# Fitting a helical minibinder to a DUF7344 surface

The site on this DUF7344 domain-containing protein from Halobacteria poses a problem of mixed chemistry. Its helices expose phenylalanine, leucine, valine and isoleucine side chains alongside acidic residues and arginines. A binder must cover the nonpolar surface while leaving the nearby charges either a partner or access to water.

Target sequence: MEALDQIFNLLSEERRRYTLYFLEQQDDPAPVDEVAEQVAEWKTDGPPASIPEEKFEQIEVKLLHNDLPKASEAKYINYDSEERMVELTEAPPTFKAIISVAEIIERPDRNP

Starting minibinder, 91 residues: SRLKQEIKEILEEVLEAVENGELTPELSIRFARRLFRLILELAKETDDEEDMRIIRETFVVLVFLVIKSQGGDVDMEELERLIREILAEIQ

Predicted complex (target, then binder):
């Protein structure tokens, strides 16, 4: 499987894409609950206070059990499961370029 | 597959806009969004080598569309050529 194919498979889930967008904006490792909060916020058109607690919990569970292990196995993130901290690795330029293009495409607040 | 046919249909719309000189920045980002969702959905469903090649080639078209959407200059003749190559592969 080519490296591009692995990247596209990883990006097939919106939750994973939003996680990577958030981590790219951070200078330091981020707590998983902060990641889940930001992902929930981007998936919702309302203010953060209107987001149901159940939605945050569902996203966090999927991150912990599916997305973060998958991205870590592919070596695009470092995930500390004991401290629940996550950060981007020094990922290849191709991966970073794809994330940048995807972010431009998906940003909901892009105005003419 | 059905996803490949949807990709083909959107690429035909892009090609028409290119040929008519109607590919604006606004239309470019709208096409890019539609194609992006389809290639990711296809990537989720398949491990087939030919399908993955179509995904990679369509992503190159997406890059052209994104550059165009940001007001950048793109080689429209090359964009047209790339689209025609992909369409020939999707039968």

The binder meets the target with its second and third helices, and every replacement below is made in the binder. All structures and outcomes are computed rather than measured, with each effect judged by comparing predicted interfaces.

## I to V at position 55, R to H at position 56

On the binder's third helix, I55 rests against target F8, while R56 touches target L4 and forms a salt bridge with target D5. Replacing both is predicted to strengthen binding, and this becomes the best design so far.

V55 keeps the contact with target F8. H56 hydrogen-bonds to target D5 and lies against both L4 and F8, so its ring may supply extra packing while still satisfying the carboxylate. Neither replacement can be credited alone.

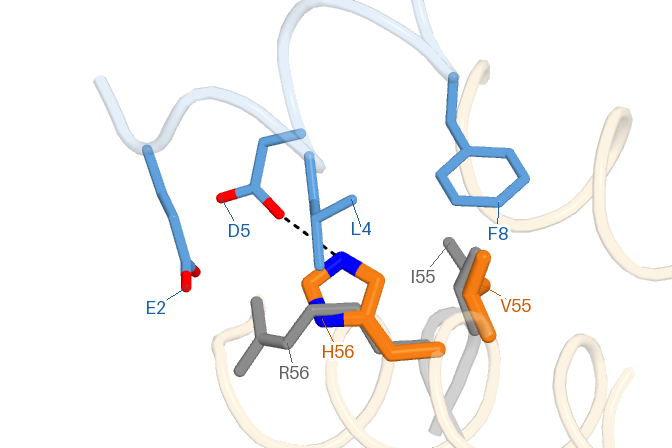
The replacements R to H at 56 and I to V at 55, with old side chains gray, new ones orange, and target E2, L4, D5 and F8 blue. Only one of the repeated predictions is pictured each time, with dashes for its possible hydrogen bonds; the discussion ignores those that don't recur across predictions.

## H to R at position 56, L to I at position 62

Binder H56 contacts target L4, D5 and F8, whereas L62, further along the helix, only grazes target I105. The new design ranks about the same, and neither replacement is kept.

R56 forms salt bridges with target E2 and D5 but leaves F8, and binder E49 now sits near the like charge of target D5. These effects may cancel. I62 makes only glancing contacts.

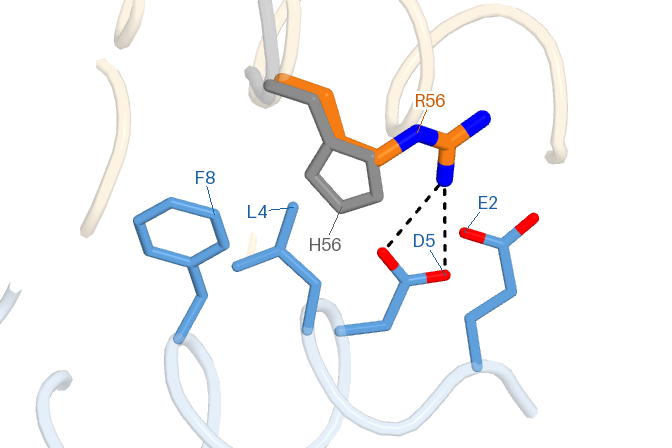
H to R at position 56, beside target E2, L4, D5 and F8.

## L to M at position 40, Q to R at position 70

L40, on the binder's second helix, lies against target L11 and R17. Q70, on the third, brushes target I104 and R107. This pair is predicted to boost binding, and the best design so far now carries M40, V55, H56 and R70.

M40 keeps both of leucine's partners and adds target F8, while binder V63 gains contact with target V101. R70 hardly engages the target, which suggests that the longer, flexible reach of methionine matters more.

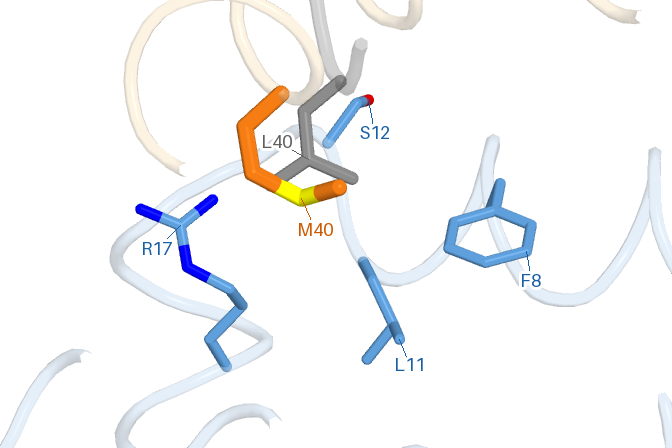
L to M at position 40, with target F8, L11, S12 and R17.

## M to A at position 40, F to H at position 59

Binder M40 spans target F8, L11 and R17, and F59 on the third helix covers target F8, I98 and V101. With both replaced, the design ranks far lower.

No reliable bound arrangement emerges, so new contacts cannot be assigned. Shortening one nonpolar side chain and making the other polar plausibly leaves target F8 poorly covered.

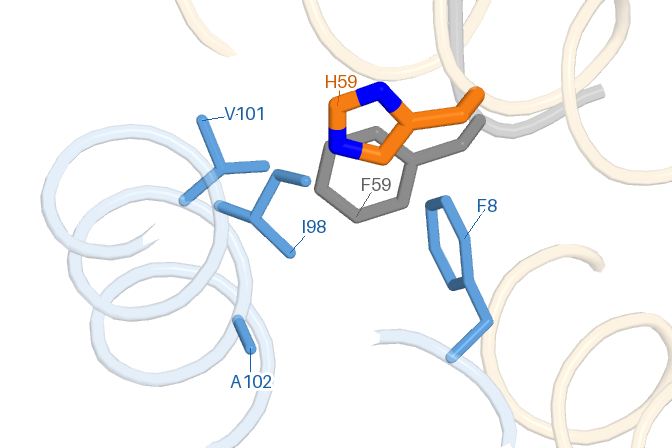
F to H at position 59, with target F8, I98, V101 and A102.

## M to L at position 40, H to R at position 56

These replacements restore two starting residues. Binder M40 and H56 both touch target F8, and the histidine also meets target M1, L4 and D5. Reverting them is expected to hurt greatly.

Neither L40 nor R56 reaches target F8, and binder V63 loses target V101. The salt bridge to target D5 returns, but binder E49 again approaches that acid. Since an earlier design tolerates R56, the loss may reflect methionine's removal or the combination.

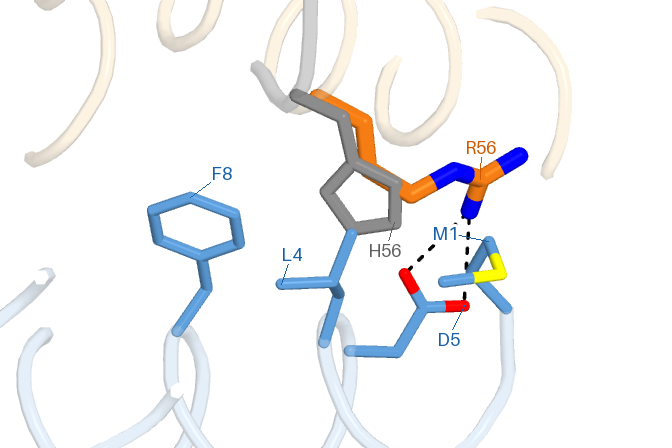
H to R at position 56, near target M1, L4, D5 and F8.

## M to S at position 40, V to I at position 55

Binder M40 and V55 approach target F8 from different helices. By the score, this design is inferior to the best design so far.

I55 still touches target F8, but S40 only skims target L11, S12 and R17, and binder H56 loses its packing against target D5. Serine is probably too short and polar to fill methionine's place.

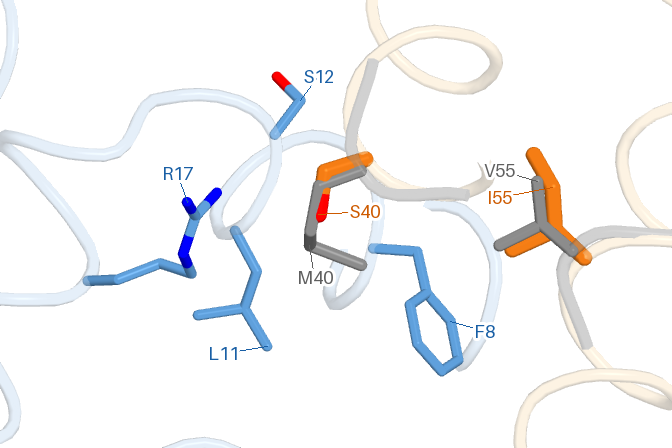
M to S at 40 and V to I at 55, with target F8, L11, S12 and R17.

## R to A at position 33, F to L at position 59

R33, on the binder's second helix, leans on target I105 and hydrogen-bonds to its backbone, though it lies near the like charge of target R107. Binder F59 covers target F8, I98 and V101. The replacements are predicted to weaken binding sharply.

The binder can no longer be placed with confidence. Alanine cannot make the side-chain hydrogen bond, and leucine offers less surface than phenylalanine, so either loss could be responsible.

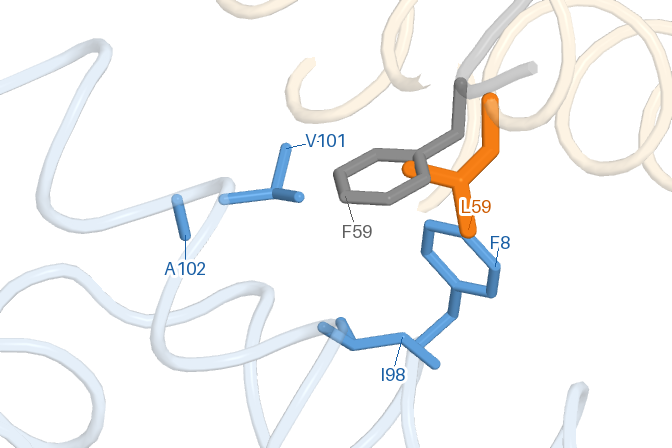
F to L at position 59, with target F8, I98, V101 and A102.

## L to F at position 62, V to F at position 66

On the binder's third helix, L62 touches target I105, and V66 touches target I104 and I105. The design with two phenylalanines ranks much lower.

Its bound position is uncertain. Both replacements preserve nonpolar character, so the likely difficulty is size and shape: two rigid rings may hold the helices apart.

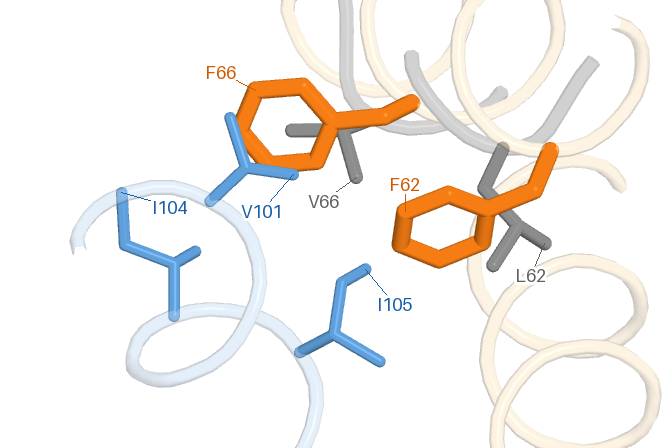
V to F at 66 and L to F at 62, with target V101, I104 and I105.

## A to R at position 32, V to R at position 55

Two small binder residues face nonpolar partners, A32 on the second helix against target I105 and V55 against target F8. Arginine at both is predicted to diminish binding greatly.

R55 trades target F8 for a salt bridge with D5, an acid that binder E49 also approaches. R32 still touches target I105, but binder R33 loses its hold there, and binder K44 loses its salt bridge to target E13. The long side chains apparently disturb more than one new ion pair repays.

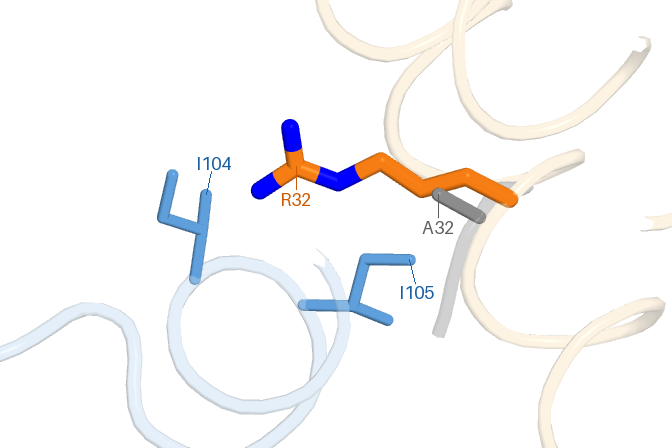
A to R at position 32, beside target I104 and I105.

## F to L at position 36, A to G at position 43

On the binder's second helix, F36 sits among target R17, A102, I105 and E106, while A43 lightly touches target F8, N9 and S12. The resulting design is far inferior by the score.

L36 keeps the other partners but falls short of target R17. An aromatic ring can interact favorably with arginine, which may explain part of the loss. Glycine may also destabilize the helix.

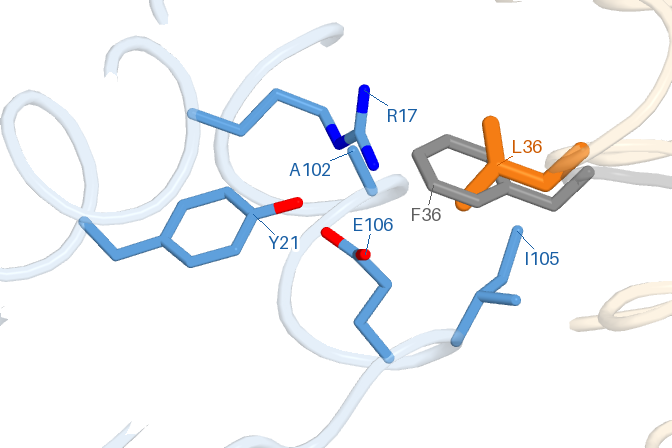
F to L at position 36, with target R17, Y21, A102, I105 and E106.

## A to E at position 32, F to Y at position 36

Binder A32 and F36 share target I105, and the ring extends to target R17, A102 and E106. This pair is expected to hurt considerably.

Y36 hydrogen-bonds to target R17, but binder M40 no longer rests on that arginine. E32 scarcely meets target I105, and binder R33 loses both its packing and its hydrogen bond there. R33 also lets go when position 32 holds arginine, hinting that a large neighbor displaces it.

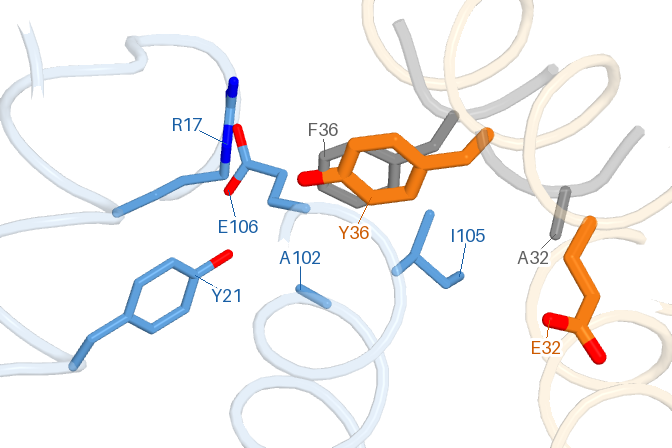
F to Y at 36 and A to E at 32, with target R17, Y21, A102, I105 and E106.

## F to E at position 36, R to E at position 70

Binder F36 touches both a base and an acid, target R17 and E106, whereas R70 merely brushes target I104. With two glutamates, the design ranks far lower.

E36 loses target R17 and A102 and sits close to the negative charge of E106. E70 remains peripheral, so repulsion and lost packing at position 36 are the likelier causes.

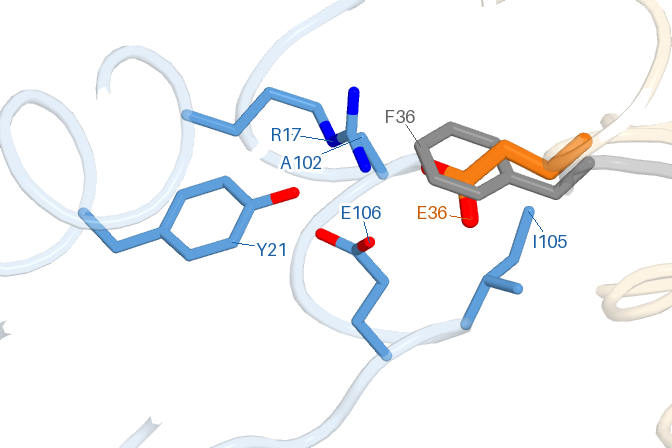
F to E at position 36, among target R17, Y21, A102, I105 and E106.

## M to L at position 40, A to K at position 43

Binder M40 covers target F8, L11 and R17. One helical turn away, A43 grazes target F8, N9 and S12. Together the replacements are predicted to weaken binding substantially.

K43 lies along target D5, F8 and N9 and forms a salt bridge with D5, but binder H56 loses its hydrogen bond to that acid, and L40 misses target F8. Lysine may compete with histidine for the same partner.

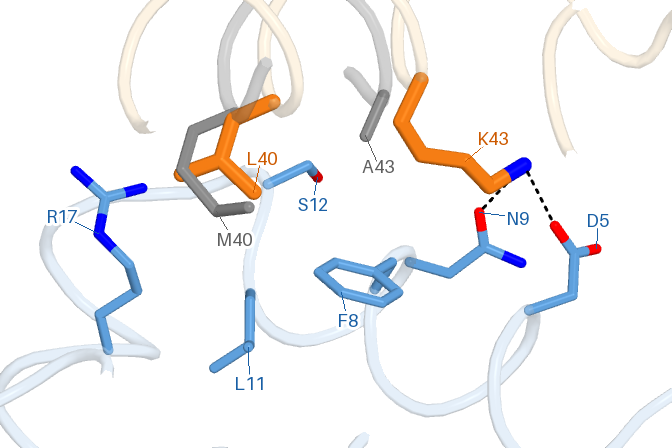
M to L at 40 and A to K at 43, with target D5, F8, N9, L11, S12 and R17.

## H to N at position 56, L to Y at position 62

Binder H56 engages target M1, L4, D5 and F8, and L62 rests on target I105. The score marks this design as greatly inferior.

The prediction gives no dependable placement. Asparagine can hydrogen-bond but lacks histidine's ring, and tyrosine may crowd position 62, as phenylalanine perhaps does.

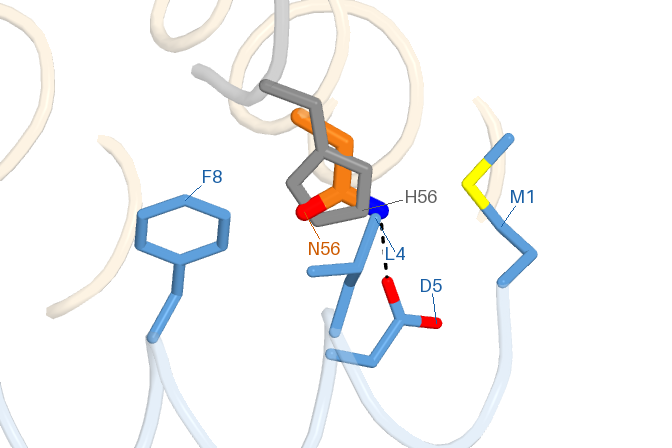
H to N at position 56, with target M1, L4, D5 and F8.

## M to L at position 40, D to E at position 73

Binder M40 touches target F8, L11 and R17, while D73 lies in a binder loop with no consistent target contact. The design ranks lower than the best design so far.

E73 likewise finds no steady partner, and L40 again misses target F8. This is the closest approach to a lone test of position 40, and it supports the inference that methionine's reach matters.

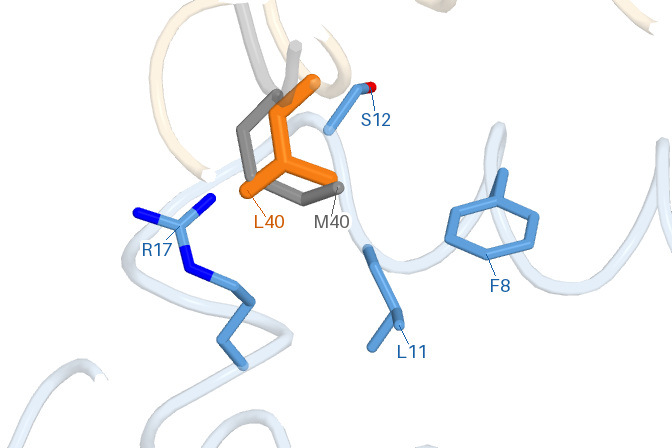
M to L at position 40, beside target F8, L11, S12 and R17.

## K to L at position 44, F to Q at position 59

K44, on the binder's second helix, touches target S12 and pairs with target E13. Binder F59 covers target F8, I98 and V101. Replacing both is predicted to diminish binding severely.

No trustworthy pose results. Leucine cannot form the salt bridge, and glutamine brings a polar amide to a nonpolar patch, so both may contribute.

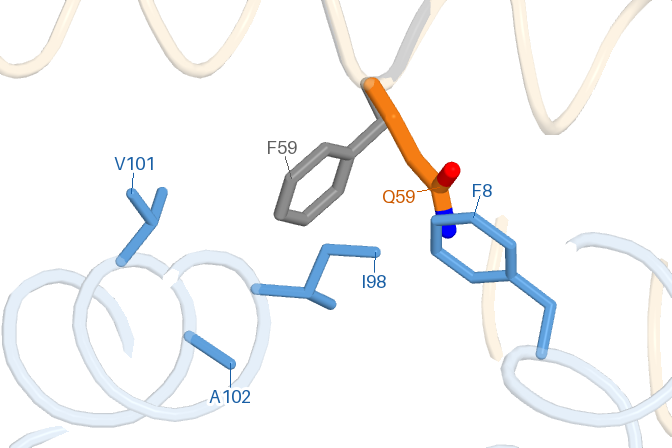
F to Q at position 59, laid onto the earlier design's pose, with target F8, I98, V101 and A102.

## What this target asks of a binder

The best design overall carries I to V at position 55, R to H at 56, L to M at 40 and Q to R at 70. It ranks far higher than the start, and its interface is predicted with confidence.

Final sequence: SRLKQEIKEILEEVLEAVENGELTPELSIRFARRLFRLIMELAKETDDEEDMRIVHETFVVLVFLVIKSRGGDVDMEELERLIREILAEIQ

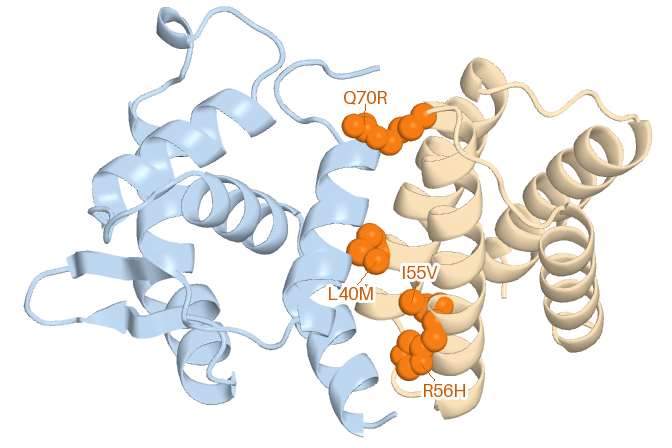
The whole final complex, with the target pale blue, the binder pale orange and side chains that differ from the start as orange spheres.

The predictions favor enclosing target F8 with a flexible methionine at binder position 40, a compact aliphatic residue at 55, histidine at 56 and phenylalanine at 59. Every design lacking F59 loses its reliable pose, although each carries a second replacement. Around target I105, they favor a small residue at binder position 32, phenylalanine at 36 reaching to target R17, and moderately sized aliphatic residues at 62 and 66, with binder V63 against target V101.

The favored polar links join binder R33 to the backbone of target I105, binder K44 to target E13, and binder H56 to target D5. Judging from paired replacements, the predictions argue against shorter side chains at 40, charges at 32, 36 or 55, and aromatic bulk at 62 and 66. They give no advantage to a new salt bridge that comes at the cost of existing packing or hydrogen bonds.